# Fitting a nanobody to a DnaD domain protein

This site on a DnaD domain protein from the Terrabacteria group mixes hydrophobic side chains with serines and charged residues, spread across helices, strands and loops. A binder must cover the nonpolar surface while giving the polar groups partners in place of the water it displaces.

Target sequence: MEWYEQPYFHHRDWILSHLEEFQLSEKEILLILVLDFFNEHSQLISLSQLSQKLGESESEVEKQLSSLLEKGYLEIRSSKTGPVFDLKGLFLHDRQEVEIKSDLFSIFDQNFNRPLSSTELQKLSDWQKKYDVKVILWALREALINEKVSFPYIETCILSAYADSVKLKEILEDQR

Starting nanobody: EVQLVESGGGLVQAGGSLRLSCVASGITEGIRSMAWYRQPPGNERDWVATIIRDYPAYADSVKGRFTVSRDNAKNTLYLQMNSLEPEDTATYYCWDFSRGIWGQGTLVTVSS

A model of the two together, with the target as the first chain:
């Protein structure tokens, strides 16, 4: 499961937080947001629905869809109910795929009070590969207790736990 | 009222070819964005191909073998199916993306 496929990942917050990274017109941005909304609700999409939502002709919507497909921000994939305009290309815009377990992502997302950046998501994925999830969650709790909720501080806490074998053993025995 | 009627299905030997047609009636501005689906016997309906303006897309199982196209003068969507396999046996439906409507279906049977 990809990082952007996690159950609690807020797609539209992420898209709006990263708009400057993409080559998108105002109309293309609105189309992306509407497609994401329809995909989230598993709705079969028609041009007349998109035209009505966007206040644009069907011809104009087709031009925008074709542009996003050509740019690689959208792809068409199979589903049981019809073709889906998948935003995979937008989330994987010339970056390595990031895989994060859903419960770990949810806990971090809830405690940061903002969307996580692409750099922060990559860091969390790297930690998941290098460190035990219990230690990562312990470090997040330490950051919350000390009111220093940041990735540099959390990493410092992780590293301090691995430098102290007694503390590490206590954390790994999962007392919370 | 817009209606979609598929034709061109039939029995064909493995390795053979068929060309399906989907004629749209009740349309004055032509067809532009359309798709093909298929329903294998006893199974759910699967997406096969889509064309958005001039941008075609295909399911992985048919890439390189099937080609979607249209003729706006005839309000007709085509599916050229080459190198047919028994797994391609299904009822094929066209879908009008603009209006959200299905055609009636045409049966394709591929014998081994």
């Amino acid at each position: 499961m990809e990082w952007y496929e996690q159950p609690y990942f807020h797609h539209r917050d992420w898209i709006l937080s990263h708009l400057e990274e993409f080559q998108l017109s105002e109309k293309e941005i609105l189309l992306i947001l509407v497609l994401d909304f329809f995909n989230e609700h598993s709705q079969l999409i028609s041009l007349s629905q998109l035209s009505q939502k966007l206040g644009e002709s069907e011809s104009e919507v087709e031009k925008q869809l074709s542009s996003l497909l050509e740019k690689g921000y959208l792809e068409i994939r199979s589903s049981k109910t019809g073709p889906v305009f998948d935003l995979k290309g937008l989330f994987l815009h010339d970056r390595q795929e990031v895989e994060i377990k859903s419960d770990l992502f949810s806990i971090f997302d809830q405690n940061f009070n903002r969307p996580l950046s692409s750099t922060e998501l990559q860091k969390l994925s790297d930690w998941q590969k290098k460190y035990d999830v219990k230690v990562i969650l312990w470090a997040l709790r330490e950051a919350l207790i000390n009111e220093k909720v940041s990735f540099p501080y959390i990493e410092t806490c992780i590293l301090s736990a691995y430098a102290d074998s007694v503390k590490l053993k206590e954390i790994l025995e999962d007392q919370r | 009222e817009v209606q979609l009627v598929e034709s061109g299905g039939g029995l064909v030997q493995a390795g053979g070819s068929l060309r399906l047609s989907c004629v749209a009636s009740g349309i004055t501005e032509g067809i532009r964005s359309m798709a093909w689906y298929r329903q294998p016997p006893g199974n759910e309906r699967d997406w096969v191909a889509t064309i958005i303006r001039d941008y075609p897309a295909y399911a992985d199982s048919v890439k390189g073998r099937f080609t979607v196209s249209r003729d706006n003068a005839k309000n007709t969507l085509y599916l050229q199916m080459n190198s047919l396999e028994p797994e391609d046996t299904a009822t094929y439906y066209c879908w009008d993306f603009s209006r959200g409507i299905w055609g009636q279906g045409t049966l394709v049977t591929v014998s081994s």

All structures and outcomes here are computed predictions, and real binding may differ. Numbering runs sequentially along each chain, without an antibody scheme, and residues belong to the nanobody unless marked as the target's.

At the start, R32 and S33 in CDR1 form a salt bridge and a hydrogen bond, respectively, with target E62. CDR2 reaches target K63, L69, I76 and F85, while framework W47 lies along target I76 to S78. In CDR3, F97 meets target I45, S46, L47 and F85 and shares a backbone hydrogen bond with target L47. Each candidate is made from, and compared with, the parent sequence, meaning the best design so far.

## A57I and F97L

With A57I and F97L, predicted affinity decreases sharply. The nanobody cannot be placed reliably, so its new contacts are unknown. Isoleucine may crowd target I76, or leucine may poorly replace the aromatic ring beside target L47 and F85.

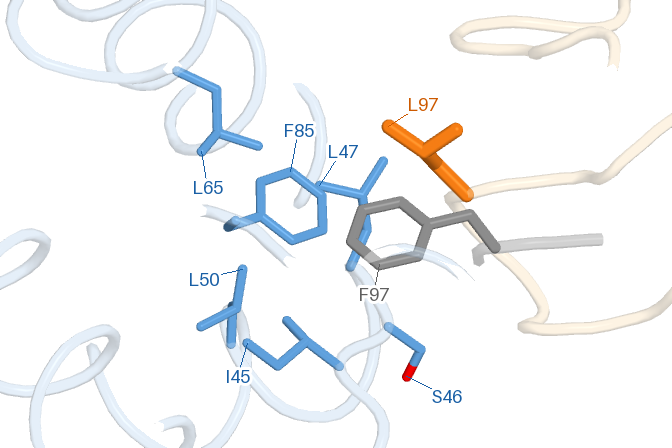
F97L near target L47 and F85, with the old side chain gray, the new one orange and target residues blue. The close-ups each come from a single predicted structure, whose polar contacts are dashed; the description keeps to bonds found in a majority of the models.

## W95L and G100Y

W95L with G100Y leaves predicted affinity about the same. Position 95 loses its contact with target L44, but Y100 covers target L44 to S46 and hydrogen-bonds to the backbone of target T81. Loss and gain may cancel, and neither change is kept.

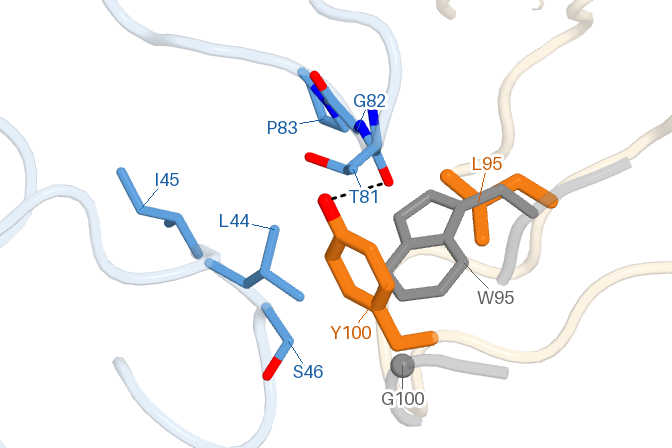
W95L and G100Y near target L44, S46 and T81.

## F97G and S98H

F97G and S98H make the modelled interface deteriorate severely, and no dependable arrangement emerges. Glycine removes the ring that rests against target L47 and F85 and probably loosens CDR3, although the bulkier histidine near target E58 could also contribute.

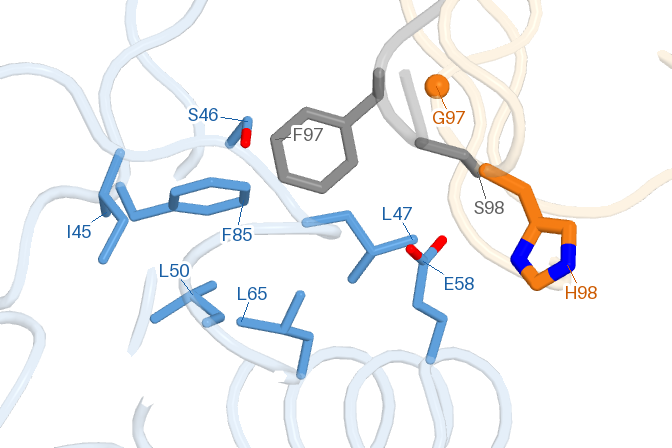
F97G and S98H beside target L47, E58 and F85.

## R53D and D54S

Predicted affinity is essentially unchanged by R53D and D54S. Aspartate still touches target E62 but no longer reaches target K63, and neither residue at 54 makes a lasting contact. The arginine seems dispensable, though the parent sequence stays as it is.

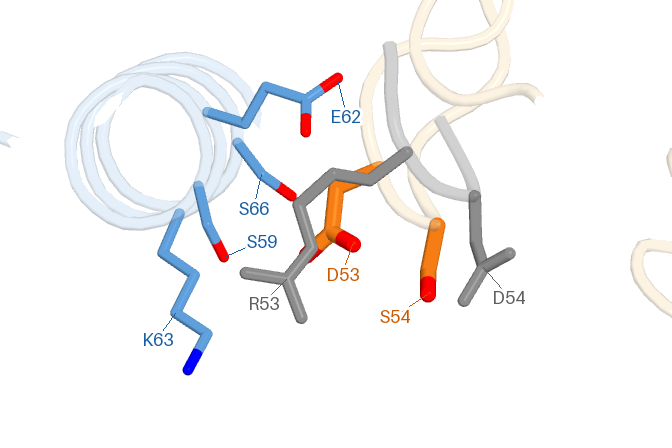
R53D and D54S near target E62, K63 and S66.

## R53K and W95L

Combining R53K with W95L gives much lower predicted affinity. The complex is too uncertain for contacts to explain why. Lysine preserves the charge at 53, and W95L is tolerated alongside G100Y, so one possibility is that L95 needs that tyrosine to cover target L44.

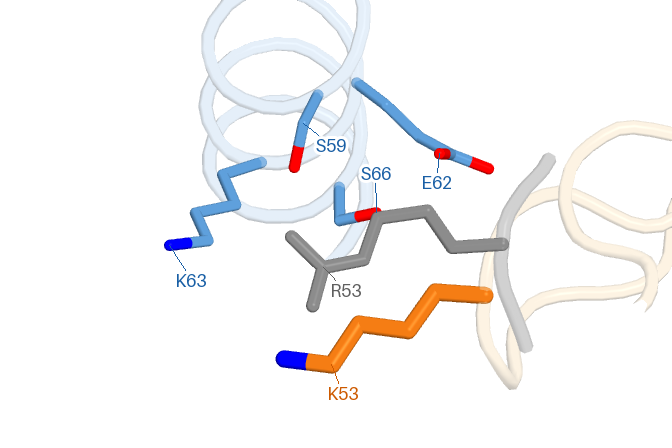
R53K beside target E62 and K63.

## R53D and F97Y

With R53D and F97Y, predicted affinity increases greatly, and this candidate becomes the parent sequence. Y97 retains the backbone hydrogen bond to target L47 and the packing against target L47 and F85. Elsewhere, S98 gains a hydrogen bond to target E58, and Y55 reaches target S66.

D53 sits near the like charge of target E62, normally a penalty. Since R53D makes little difference alongside D54S, a reasonable inference is that a ring with a polar tip suits this mixed surface, but neither change is tested alone.

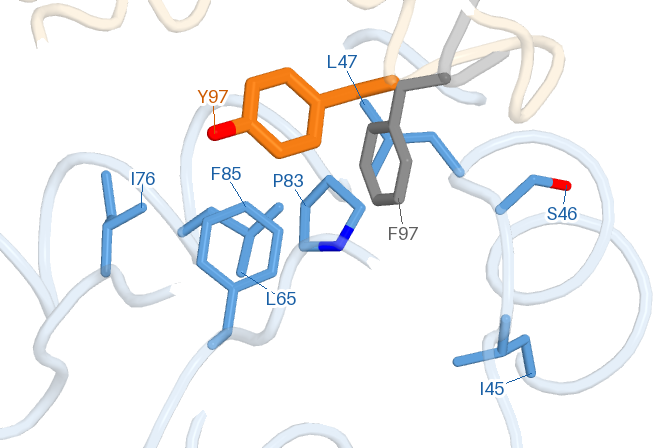
F97Y among target L47, L65, I76 and F85.

## D53L and G100R

The modelled interface deteriorates markedly with D53L and G100R. Leucine removes the like-charge pairing and touches target E62 and K63, while arginine only grazes target S46 and S48. However, the nanobody shifts, separating W95 from target P83 and Y97 from target F85. That lost packing may outweigh any electrostatic relief.

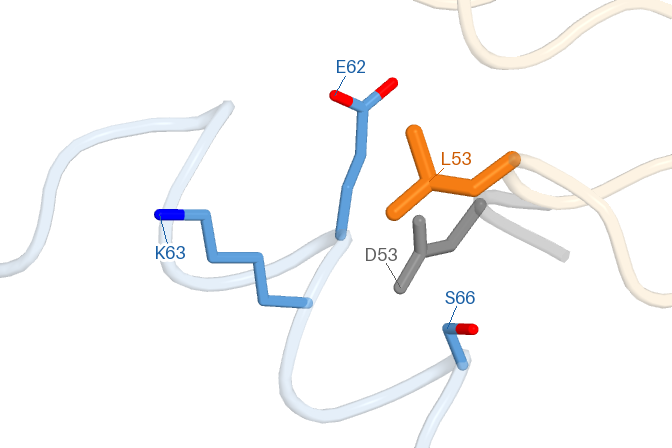
D53L near target E62 and K63, with the old binder laid onto the new pose.

## R32D and S33D

Predicted affinity is far lower after R32D and S33D, and the nanobody finds no convincing position. In the parent sequence, both residues bond to target E62. Two aspartates would be expected to repel that carboxylate.

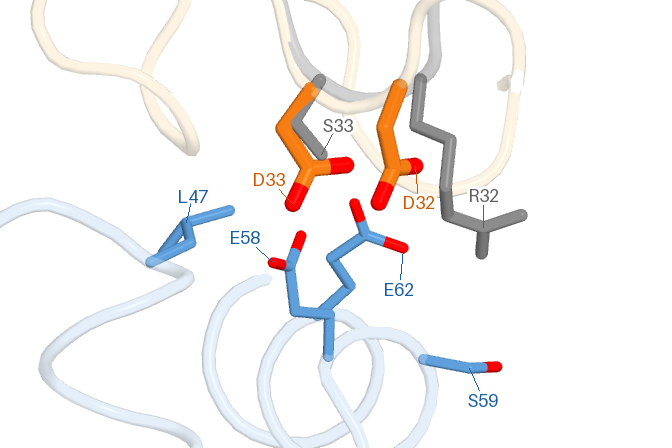
R32D and S33D near target E58 and E62, overlaid on the parent's pose.

## R32Q and Y55F

R32Q with Y55F decreases predicted affinity. Neutral glutamine gives up the salt bridge and only brushes target E62, whereas F55 keeps tyrosine's contacts with target S66, L69 and E70. The missing charge pair is therefore the likelier cause.

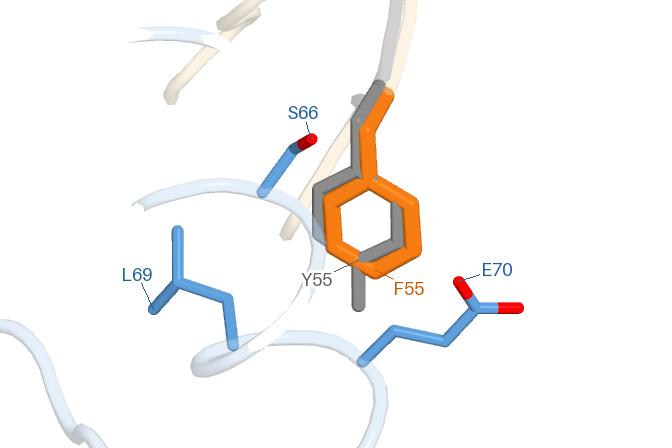
Y55F beside target S66, L69 and E70.

## I52K and S98W

I52K and S98W bring a large decrease in predicted affinity, leaving no trustworthy model of the complex. Lysine would put a charge where isoleucine meets target F85, and tryptophan would put a bulky ring where serine bonds to target E58. Either could be disruptive.

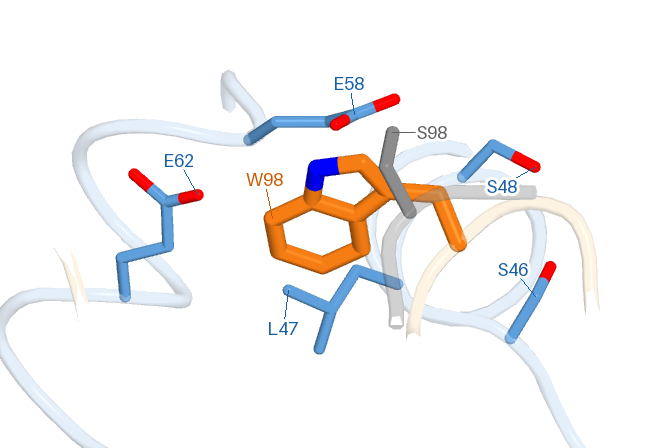
S98W near target S48 and E58, overlaid on the parent's pose.

## S33T and T50D

Under S33T and T50D, the modelled interface deteriorates badly, and its geometry becomes uncertain. Threonine's extra methyl group could disturb the hydrogen bond to target E62, while aspartate would bring a charge against hydrophobic target I76.

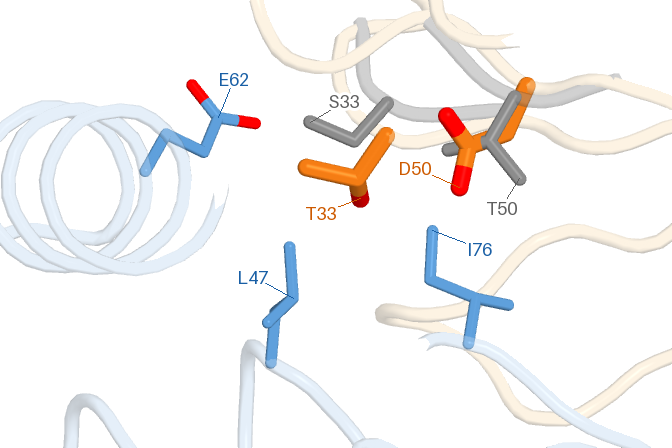
S33T and T50D near target E62 and I76, overlaid on the parent's pose.

## S33W and Y97L

The candidate carrying S33W and Y97L has much lower predicted affinity. W33 abandons the hydrogen bond to target E62 and lies against target S46, L47, L65 and F85, partly taking over tyrosine's territory. L97 touches target P83 instead and loses the backbone bond, while S98 releases target E58. The new hydrophobic contact apparently cannot repay these losses.

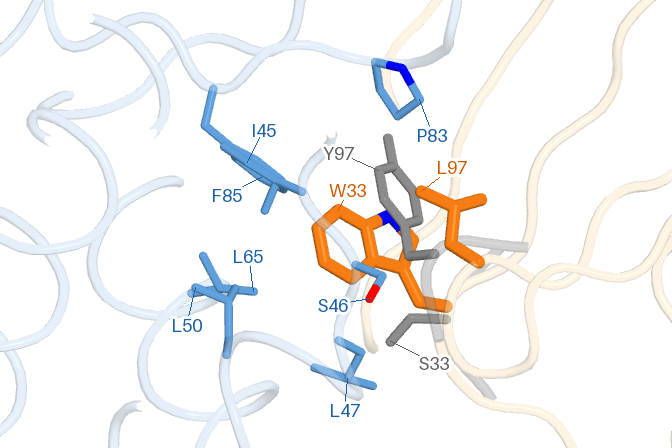
S33W and Y97L among target L47, L65, P83 and F85.

## T50V and S98G

Predicted affinity decreases with T50V and S98G. Valine, similar in shape to threonine, stays against target I76, but glycine has no hydroxyl to offer target E58. That lost hydrogen bond is a plausible cause, although I52 also parts from target E62.

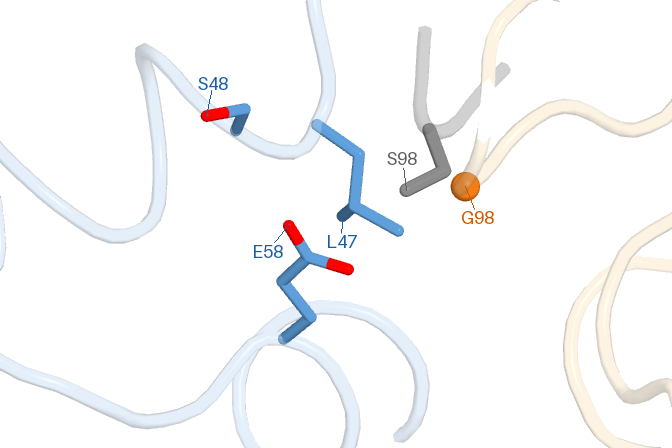
S98G near target L47, S48 and E58.

## Y55F and G100A

Y55F and G100A improve the modelled interface, and both are carried forward. F55 again preserves the contacts with target S66, L69 and E70, while alanine settles against target S46, which glycine scarcely reaches. The added methyl group may fill a gap or steady CDR3. The result also supports R32Q as the source of the earlier loss with Y55F.

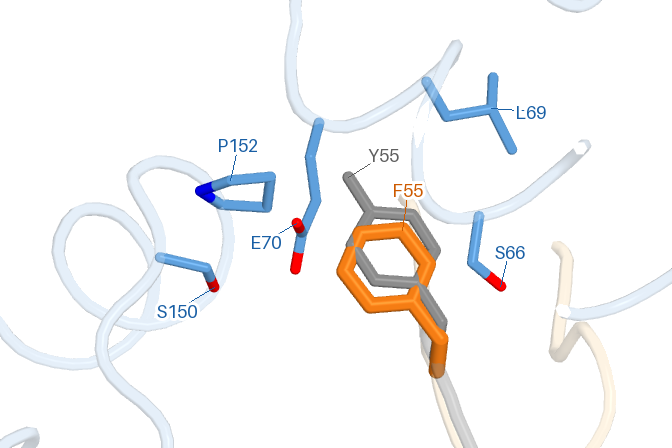
Y55F near target S66, L69 and E70, with the old binder laid onto the new pose.

## P56V and Y58L

Predicted affinity is higher with P56V and Y58L, which join the parent sequence. Neither position holds a steady contact before or after, but the backbone of I52 gains a hydrogen bond to target S66. The benefit is probably indirect, perhaps through an adjustment of CDR2.

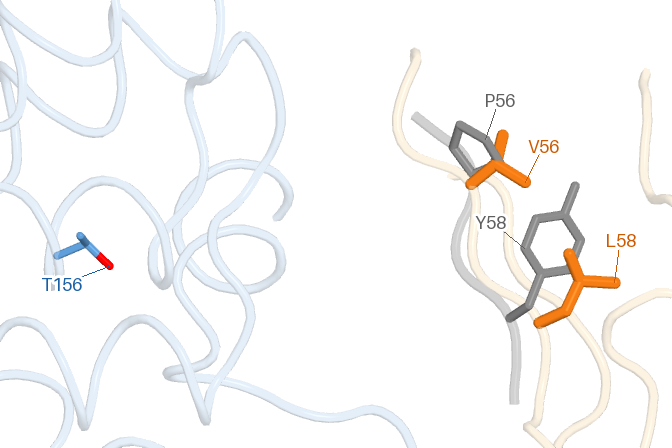
P56V and Y58L, shown with target T156.

## S33W and F55L

With S33W and F55L, predicted affinity decreases steeply, and no reliable placement is found. Tryptophan again removes the small hydrogen-bond donor facing target E62. Leucine may also cover target S66, L69 and E70 less well than a flat ring does.

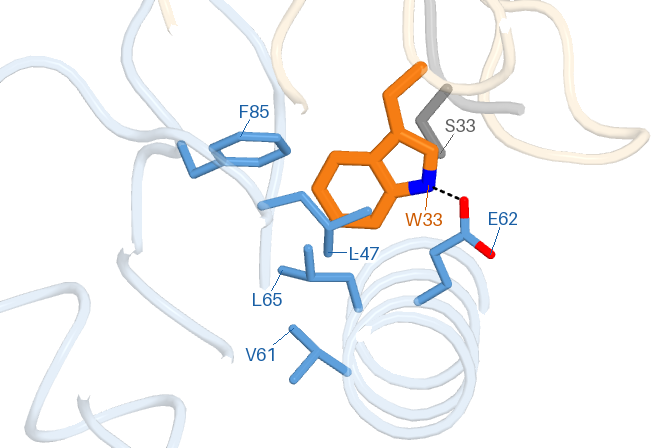
S33W near target L47, E62 and F85.

## D54S and Y97L

D54S and Y97L yield far lower predicted affinity. The contacts do not explain this: S54 gains a hydrogen bond to target S66, and L97 keeps both the backbone bond and the contacts with target L47 and F85. Given that D54S is tolerated alongside R53D, leucine may fill the space less well than tyrosine.

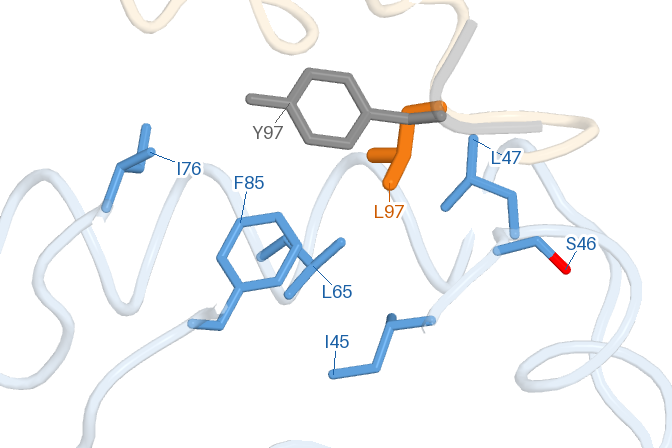
Y97L among target L47, L65 and F85.

## V56A and Y97F

The modelled interface deteriorates greatly with V56A and Y97F. Phenylalanine keeps tyrosine's contacts and adds target P83. Position 56 still has no lasting contact, but I52 loses its backbone bond to target S66. The result fits the earlier gain with F97Y, although the tyrosine hydroxyl has no identified partner and a change in CDR2 could also be responsible.

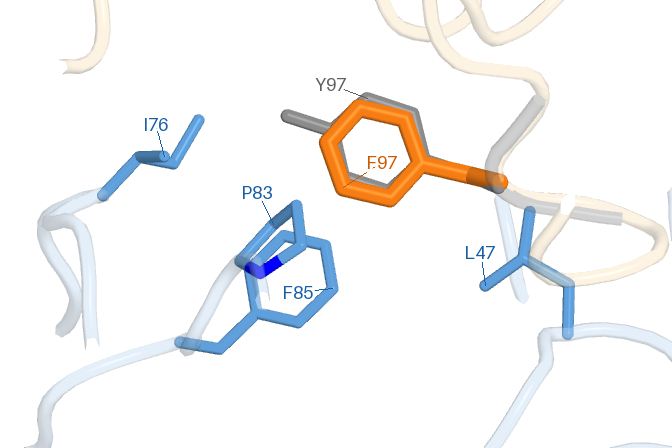
Y97F among target L47, I76, P83 and F85.

## R53D, Y55F, P56V, Y58L, F97Y and G100A together

The best design carries these six changes. Its predicted affinity is far higher than that of the starting nanobody, and its interface is modelled with confidence.

Final sequence: EVQLVESGGGLVQAGGSLRLSCVASGITEGIRSMAWYRQPPGNERDWVATIIDDFVALADSVKGRFTVSRDNAKNTLYLQMNSLEPEDTATYYCWDYSRAIWGQGTLVTVSS

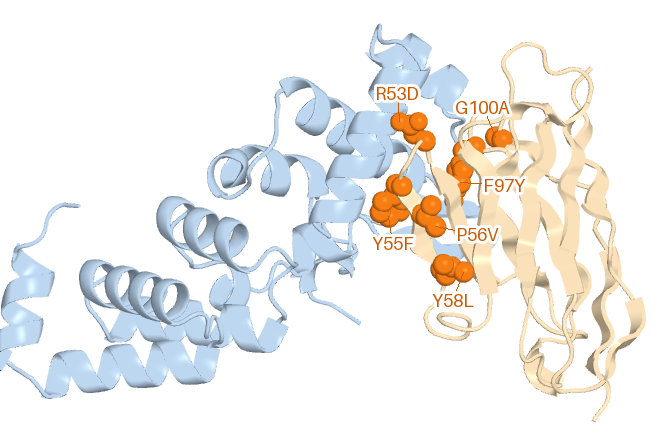
The final complex, with the target pale blue, the binder pale orange and side chains that differ from the start as orange spheres.

The predictions favor tyrosine at 97, with its ring against target L47 and F85 and its backbone bonded to target L47. Beside it, they favor serine at 98 to bond with target E58 and alanine at 100 to meet target S46. Target E62 is best served by a positive arginine at 32 and a small serine at 33.

Uncharged side chains cover the nonpolar surface: W47 and T50 at target I76, I52 at target F85, F55 at target L69, and Y37, W95 and W102 at target P83. V56 and L58 may help without touching the target.

The changes to avoid appear to be acids at 32 and 33, bulk at 33 or 98, charge at 50 or 52, and loss of the ring at 97. Because every candidate changes two residues, each of these preferences remains an inference.